Interviewer: What is the target?

Designer: A general stress protein from Holdemania massiliensis with an FMN-binding split barrel domain; our sequence may cover just that domain.

Interviewer: Where is the site?

Designer: Mainly along a helix of charged and hydrophobic residues, plus neighboring strands, loops and another helix. Every structure and outcome here is computed, not measured.

Interviewer: The target sequence is: MKVLEDKKWIQGKWIKNQECSDLELRKRMDVFTDLLQRKKTMVCSYPSPTGMIISKAVYINFVENGKEIWINTDENAEFCQYLKSNKQVTGIIFDEESVCGVMLQGQAEFEQREAYIRKSWRSELNDWYPEGMFGGDFKVIHFTIQQIKVFFDSRETYIEL

The starting antibody Fv is: VH: EVQLQQSGAELVKPGSSVKISCKTSGDDITVDYMNWVKQSHGKSLEWIGNINPILDRTRYNQKFKGKATLTVDKSSSTAYIQLNSLTSEDSAVYYCARDKYVELIFFFFTMGYWGQGTTLTVSS VL: DIVMTQSPASLSASVGDTVTITCRASEFISNELTWYQQKQGGSPQLLVYAASNLADAVPSRFSGSGSGTQFSLKINRLQPEDFGTYYCQHFEQNLLAFGGGTKLEIK

Numbering runs sequentially along each chain, with H: for heavy, L: for light and no prefix for the target. How does a mutant with L:S30Y, L:N31T and L:E32S fare against the starting baseline?

Designer: Far worse, in the prediction. L:S30 hydrogen-bonds to E64 and Y116, L:N31 grazes N65, and L:E32 lies against E64 and hydrogen-bonds to the N65 backbone. The mutant has no reliable pose. Disrupting that polar network may be why, but no single change can be blamed.

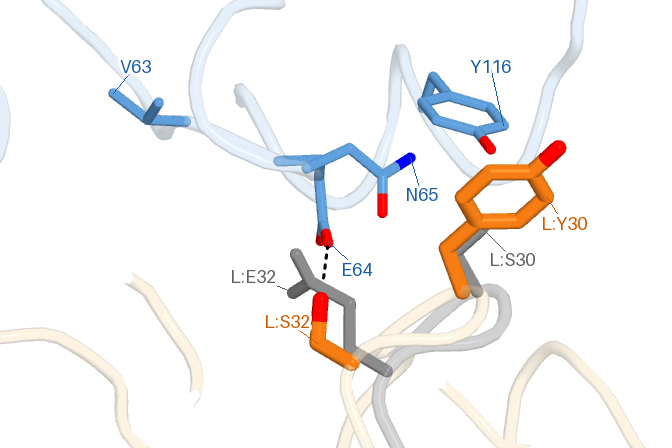
L:S30Y and L:E32S near E64, N65 and Y116, with old side chains gray, new ones orange and target residues blue. Only one of the repeated predictions is pictured each time, with dashes for its possible hydrogen bonds; only those that persist from model to model count as bonds in the text.

Interviewer: Would H:D28Y be a gain or a loss?

Designer: A predicted loss. The aspartate rests against L23, while the tyrosine finds no lasting partner. H:N52 and H:L55 pick up contacts with D30, but H:F106 leaves M29, suggesting that the larger residue shifts the fit.

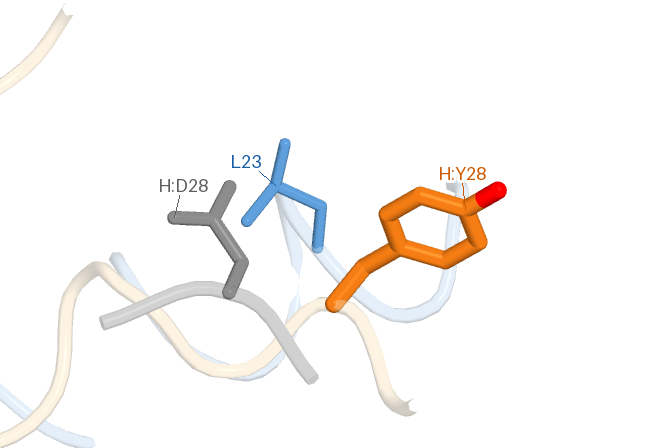
H:D28Y beside L23.

Interviewer: What do H:T30D, H:F106L and L:E32R together do to affinity?

Designer: They sharply reduce predicted affinity, and the model cannot place the antibody with confidence. H:T30 has no stable contact, but H:F106 nestles among M29, G66, K67 and L161, which leucine may fill less well. L:E32 also has its charge reversed, so there are several suspects.

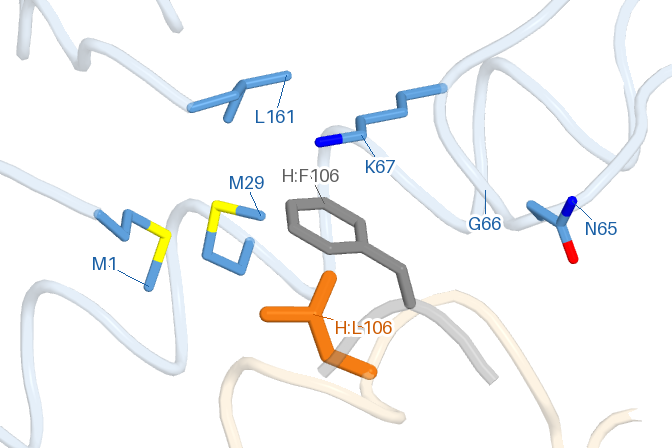
H:F106L laid onto the baseline pose, near M29, G66, K67 and L161.

Interviewer: What would you expect from H:Y33T, H:L55I and L:F91L?

Designer: Expect much weaker binding, with no dependable pose. H:Y33 only brushes D30, T33 and D34, and L:F91 brushes Q37, while H:L55 sits against D34 and F152. Shrinking two aromatics and moving the leucine's branch could each disturb the fit.

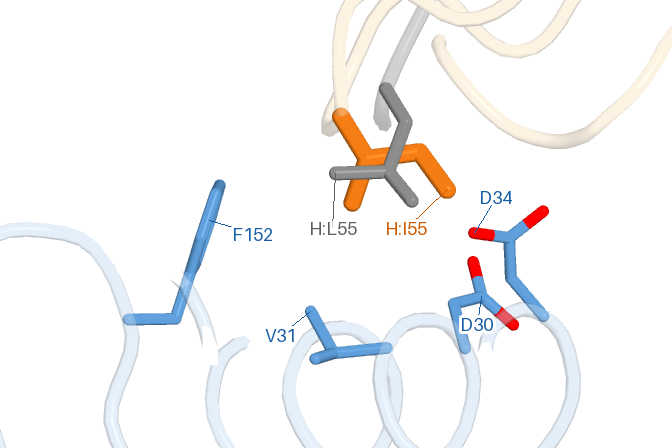
H:L55I near D34 and F152.

Interviewer: Does L:E32R alone cost us anything?

Designer: Yes, a great deal of predicted binding, and the pose becomes uncertain. Arginine might seem a natural partner for E64, but the glutamate's fit there and its bond to the N65 backbone apparently matter more. This change alone could account for the earlier triple mutant containing it.

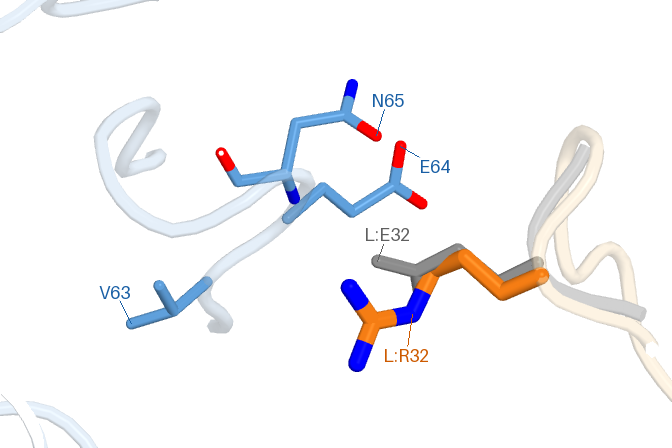
L:E32R near E64 and N65.

Interviewer: How does the combination of H:D32Y, H:F108A, L:F28M and L:E32W fare?

Designer: It is modelled as far worse, without a trustworthy pose. The original residues provide H:D32's salt bridge to R26, H:F108's packing on T33 and G66, L:F28's packing on A115 and Y116, and L:E32's hydrogen bond. With all four altered, their effects cannot be separated.

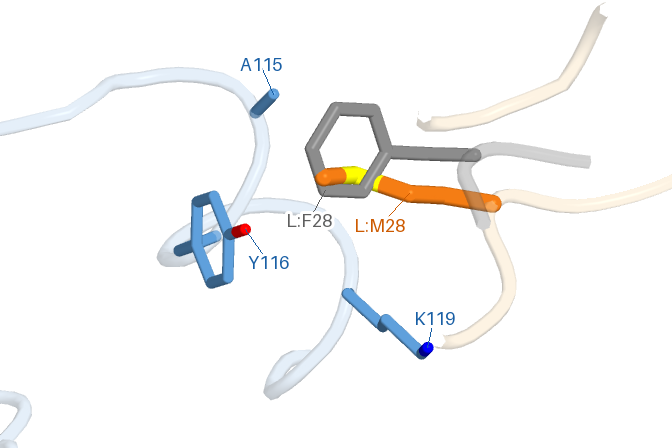
L:F28M near A115, Y116 and K119.

Interviewer: Is H:L55A a gain or a loss?

Designer: A large predicted loss, leaving no convincing pose. Alanine is probably too short to cover D34 and F152 as leucine does, so this small patch of packing appears to carry considerable weight.

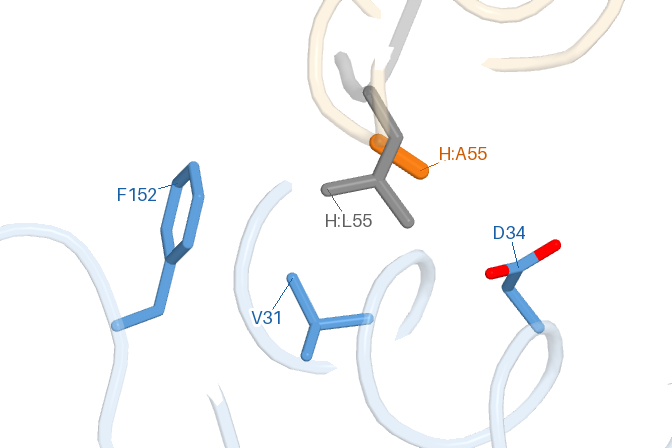
H:L55A near V31, D34 and F152.

Interviewer: What does H:F108L do to affinity?

Designer: It leaves predicted affinity about the same, so the baseline stays. Leucine keeps T33 and trades G66 for Q37. Elsewhere, H:F106 reaches M1 and H:L55 loses F152. An aromatic ring seems optional at H:108.

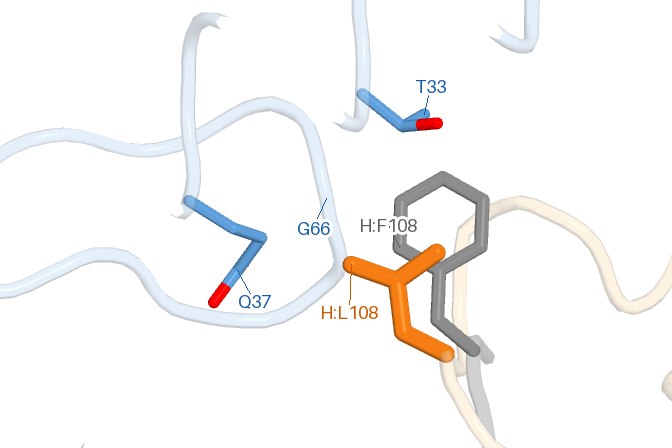
H:F108L near T33, Q37 and G66.

Interviewer: What would you expect from H:R57Y?

Designer: Expect stronger binding; this becomes the baseline. Arginine forms a salt bridge with D95 and a hydrogen bond with S98, but also presses against the positive R38. Tyrosine gives up both bonds and keeps the R38 packing, while H:D32 gains a backbone hydrogen bond to D30. Relief of charge repulsion plausibly outweighs the lost bonds.

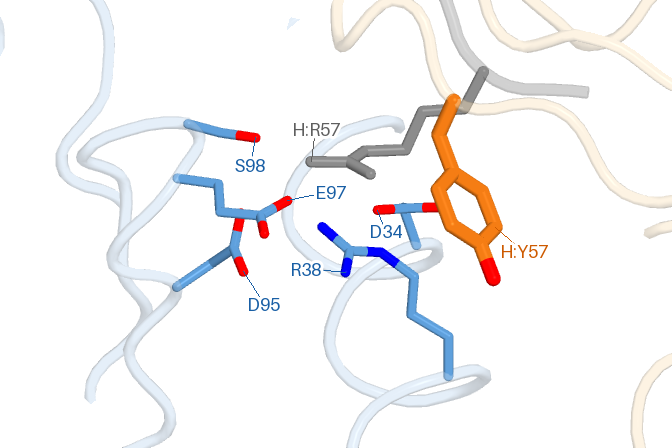
H:R57Y near R38, D95 and S98.

Interviewer: Do H:V31I, H:F109I, L:I29Y and L:E32P cost us anything?

Designer: Yes, predicted binding falls steeply and no clear pose emerges. In the baseline, H:V31 contacts L23, R26 and K27, H:F109 meets Q37, and L:I29 skims E64 and K119. Proline cannot make L:E32's side-chain hydrogen bond and constrains the loop, though the other changes may contribute.

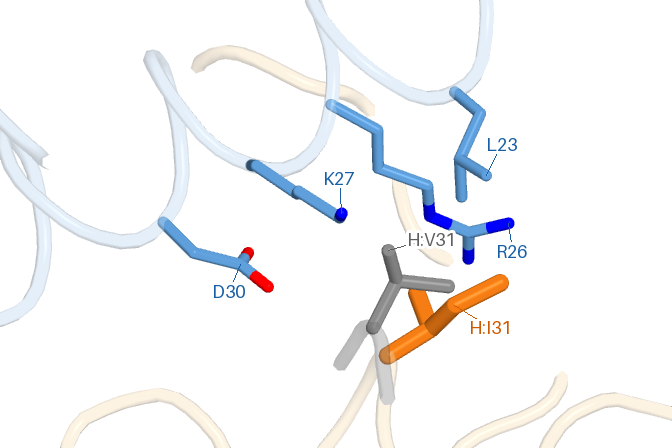
H:V31I near L23, R26 and K27.

Interviewer: How does H:L55R fare?

Designer: Worse, by prediction. Leucine now lies against V31 and D34. Arginine gains salt bridges to D34 and D95 and a hydrogen bond to S98, but loses V31 and approaches R38, and H:D32's bond to D30 disappears. As with alanine, losing leucine's hydrophobic fit may matter, here with repulsion added.

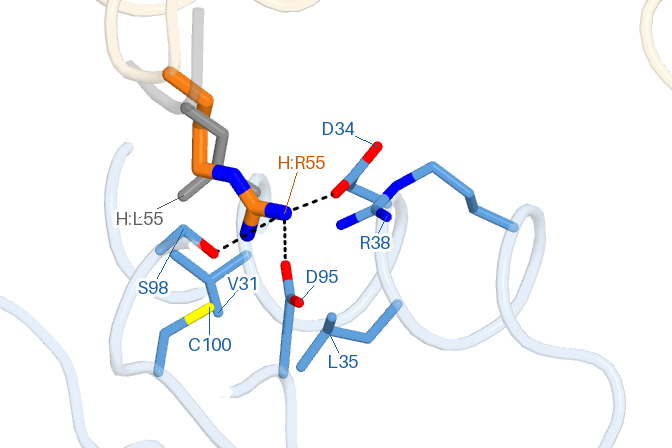
H:L55R near V31, D34, R38, D95 and S98.

Interviewer: Are H:D99N, H:K100P and H:V102F together a gain or a loss?

Designer: A predicted gain, and all three carry forward. None of these positions holds a steady contact in the baseline, but H:F102 now settles against M1, L25, R26 and M29, a largely hydrophobic patch suited to a ring. H:F106 gains a backbone hydrogen bond with G66, and H:Y33 and H:I105 add packing, while H:R59 loses a salt bridge to D34. The phenylalanine is the visible candidate, but the other two changes could help by shaping the loop.

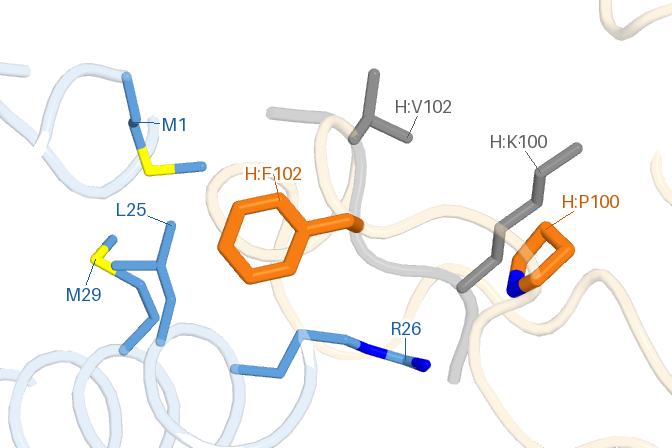
H:V102F and H:K100P near M1, L25, R26 and M29, with the old binder laid onto the new pose.

Interviewer: What does H:T110V do to affinity?

Designer: Computed affinity hardly moves, and the baseline stays. Neither residue engages the target consistently, so swapping a hydroxyl for a methyl probably goes unnoticed.

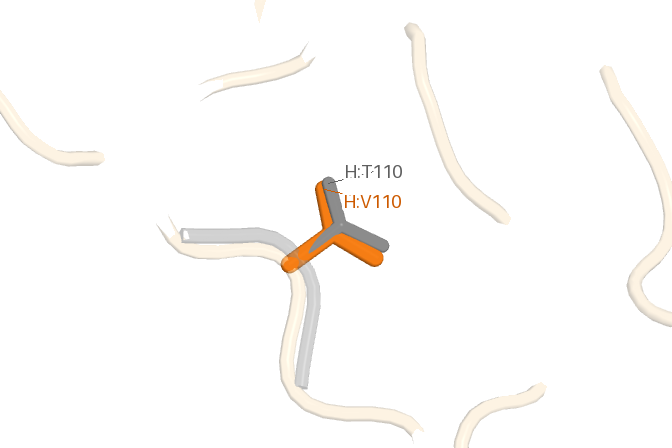
H:T110V, with no target residue close enough to draw.

Interviewer: What would you expect from H:F109L?

Designer: Expect roughly unchanged binding, so phenylalanine remains. Leucine lets go of Q37, and H:F108 loses T33 and G66, while H:F106 gains F32. Those lost contacts may be dispensable, or offset by the new one.

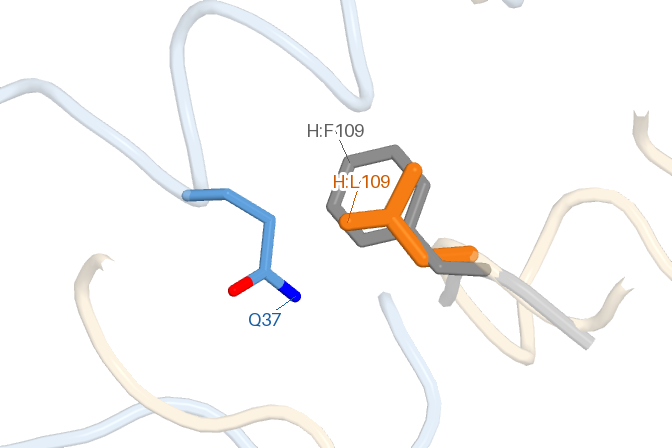
H:F109L beside Q37.

Interviewer: Do H:I54L, H:D56G, H:R59Q and H:E103D cost us anything?

Designer: No, predicted binding improves, and all four are kept. H:L54 retains K27 and F152 and adds D30. Positions H:56 and H:103 stay clear of the target, and H:Q59 gives up arginine's hydrogen bond to Q37. Meanwhile H:Y57 gains hydrogen bonds to D95 and S98. Glycine may let the loop settle there, but no change is isolated.

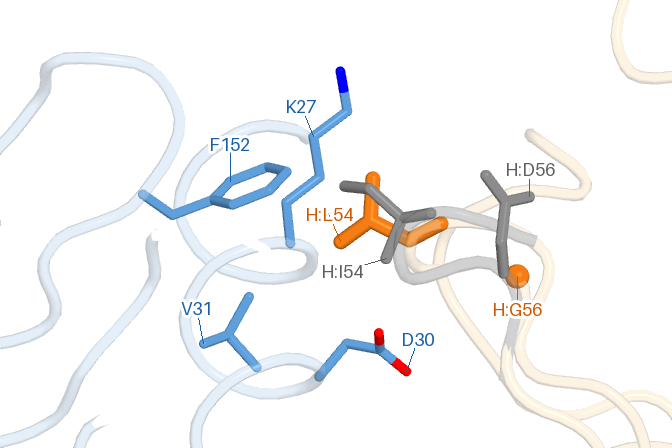
H:I54L and H:D56G near K27, D30, V31 and F152.

Interviewer: Which design is best overall?

Designer: That last mutant, predicted to bind far better than the start, with a confident interface. It combines H:I54L, H:D56G, H:R57Y, H:R59Q, H:D99N, H:K100P, H:V102F and H:E103D.

Its sequence is: VH: EVQLQQSGAELVKPGSSVKISCKTSGDDITVDYMNWVKQSHGKSLEWIGNINPLLGYTQYNQKFKGKATLTVDKSSSTAYIQLNSLTSEDSAVYYCARNPYFDLIFFFFTMGYWGQGTTLTVSS VL: DIVMTQSPASLSASVGDTVTITCRASEFISNELTWYQQKQGGSPQLLVYAASNLADAVPSRFSGSGSGTQFSLKINRLQPEDFGTYYCQHFEQNLLAFGGGTKLEIK

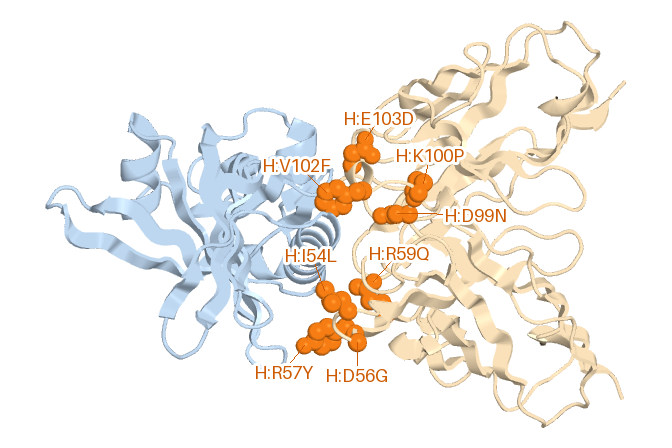
The final complex, with the target pale blue, the binder pale orange and side chains that differ from the start as orange spheres.

Interviewer: So what does this target want from a binder?

Designer: The predictions favor hydrophobic packing bordered by well-placed polar groups. Single changes support leucine at H:55 against V31, D34 and F152, tyrosine at H:57 beside R38, aspartate at H:28 by L23, and glutamate at L:32 for the N65 backbone.

The final model also suggests aromatics at H:102 and H:106 around M1 and M29, leucine at H:54, and acidic H:D27 and H:D32 facing R26. In the light chain, L:F28 covers A115 and Y116, L:S30 bonds to E64 and Y116, and L:E92 pairs with K119. These are not tested individually.

H:108 and H:109 appear to tolerate leucine, and H:110 valine. The predictions argue against shrinking H:55, putting tyrosine at H:28, replacing L:E32, or placing arginine near R38, even where it gains salt bridges.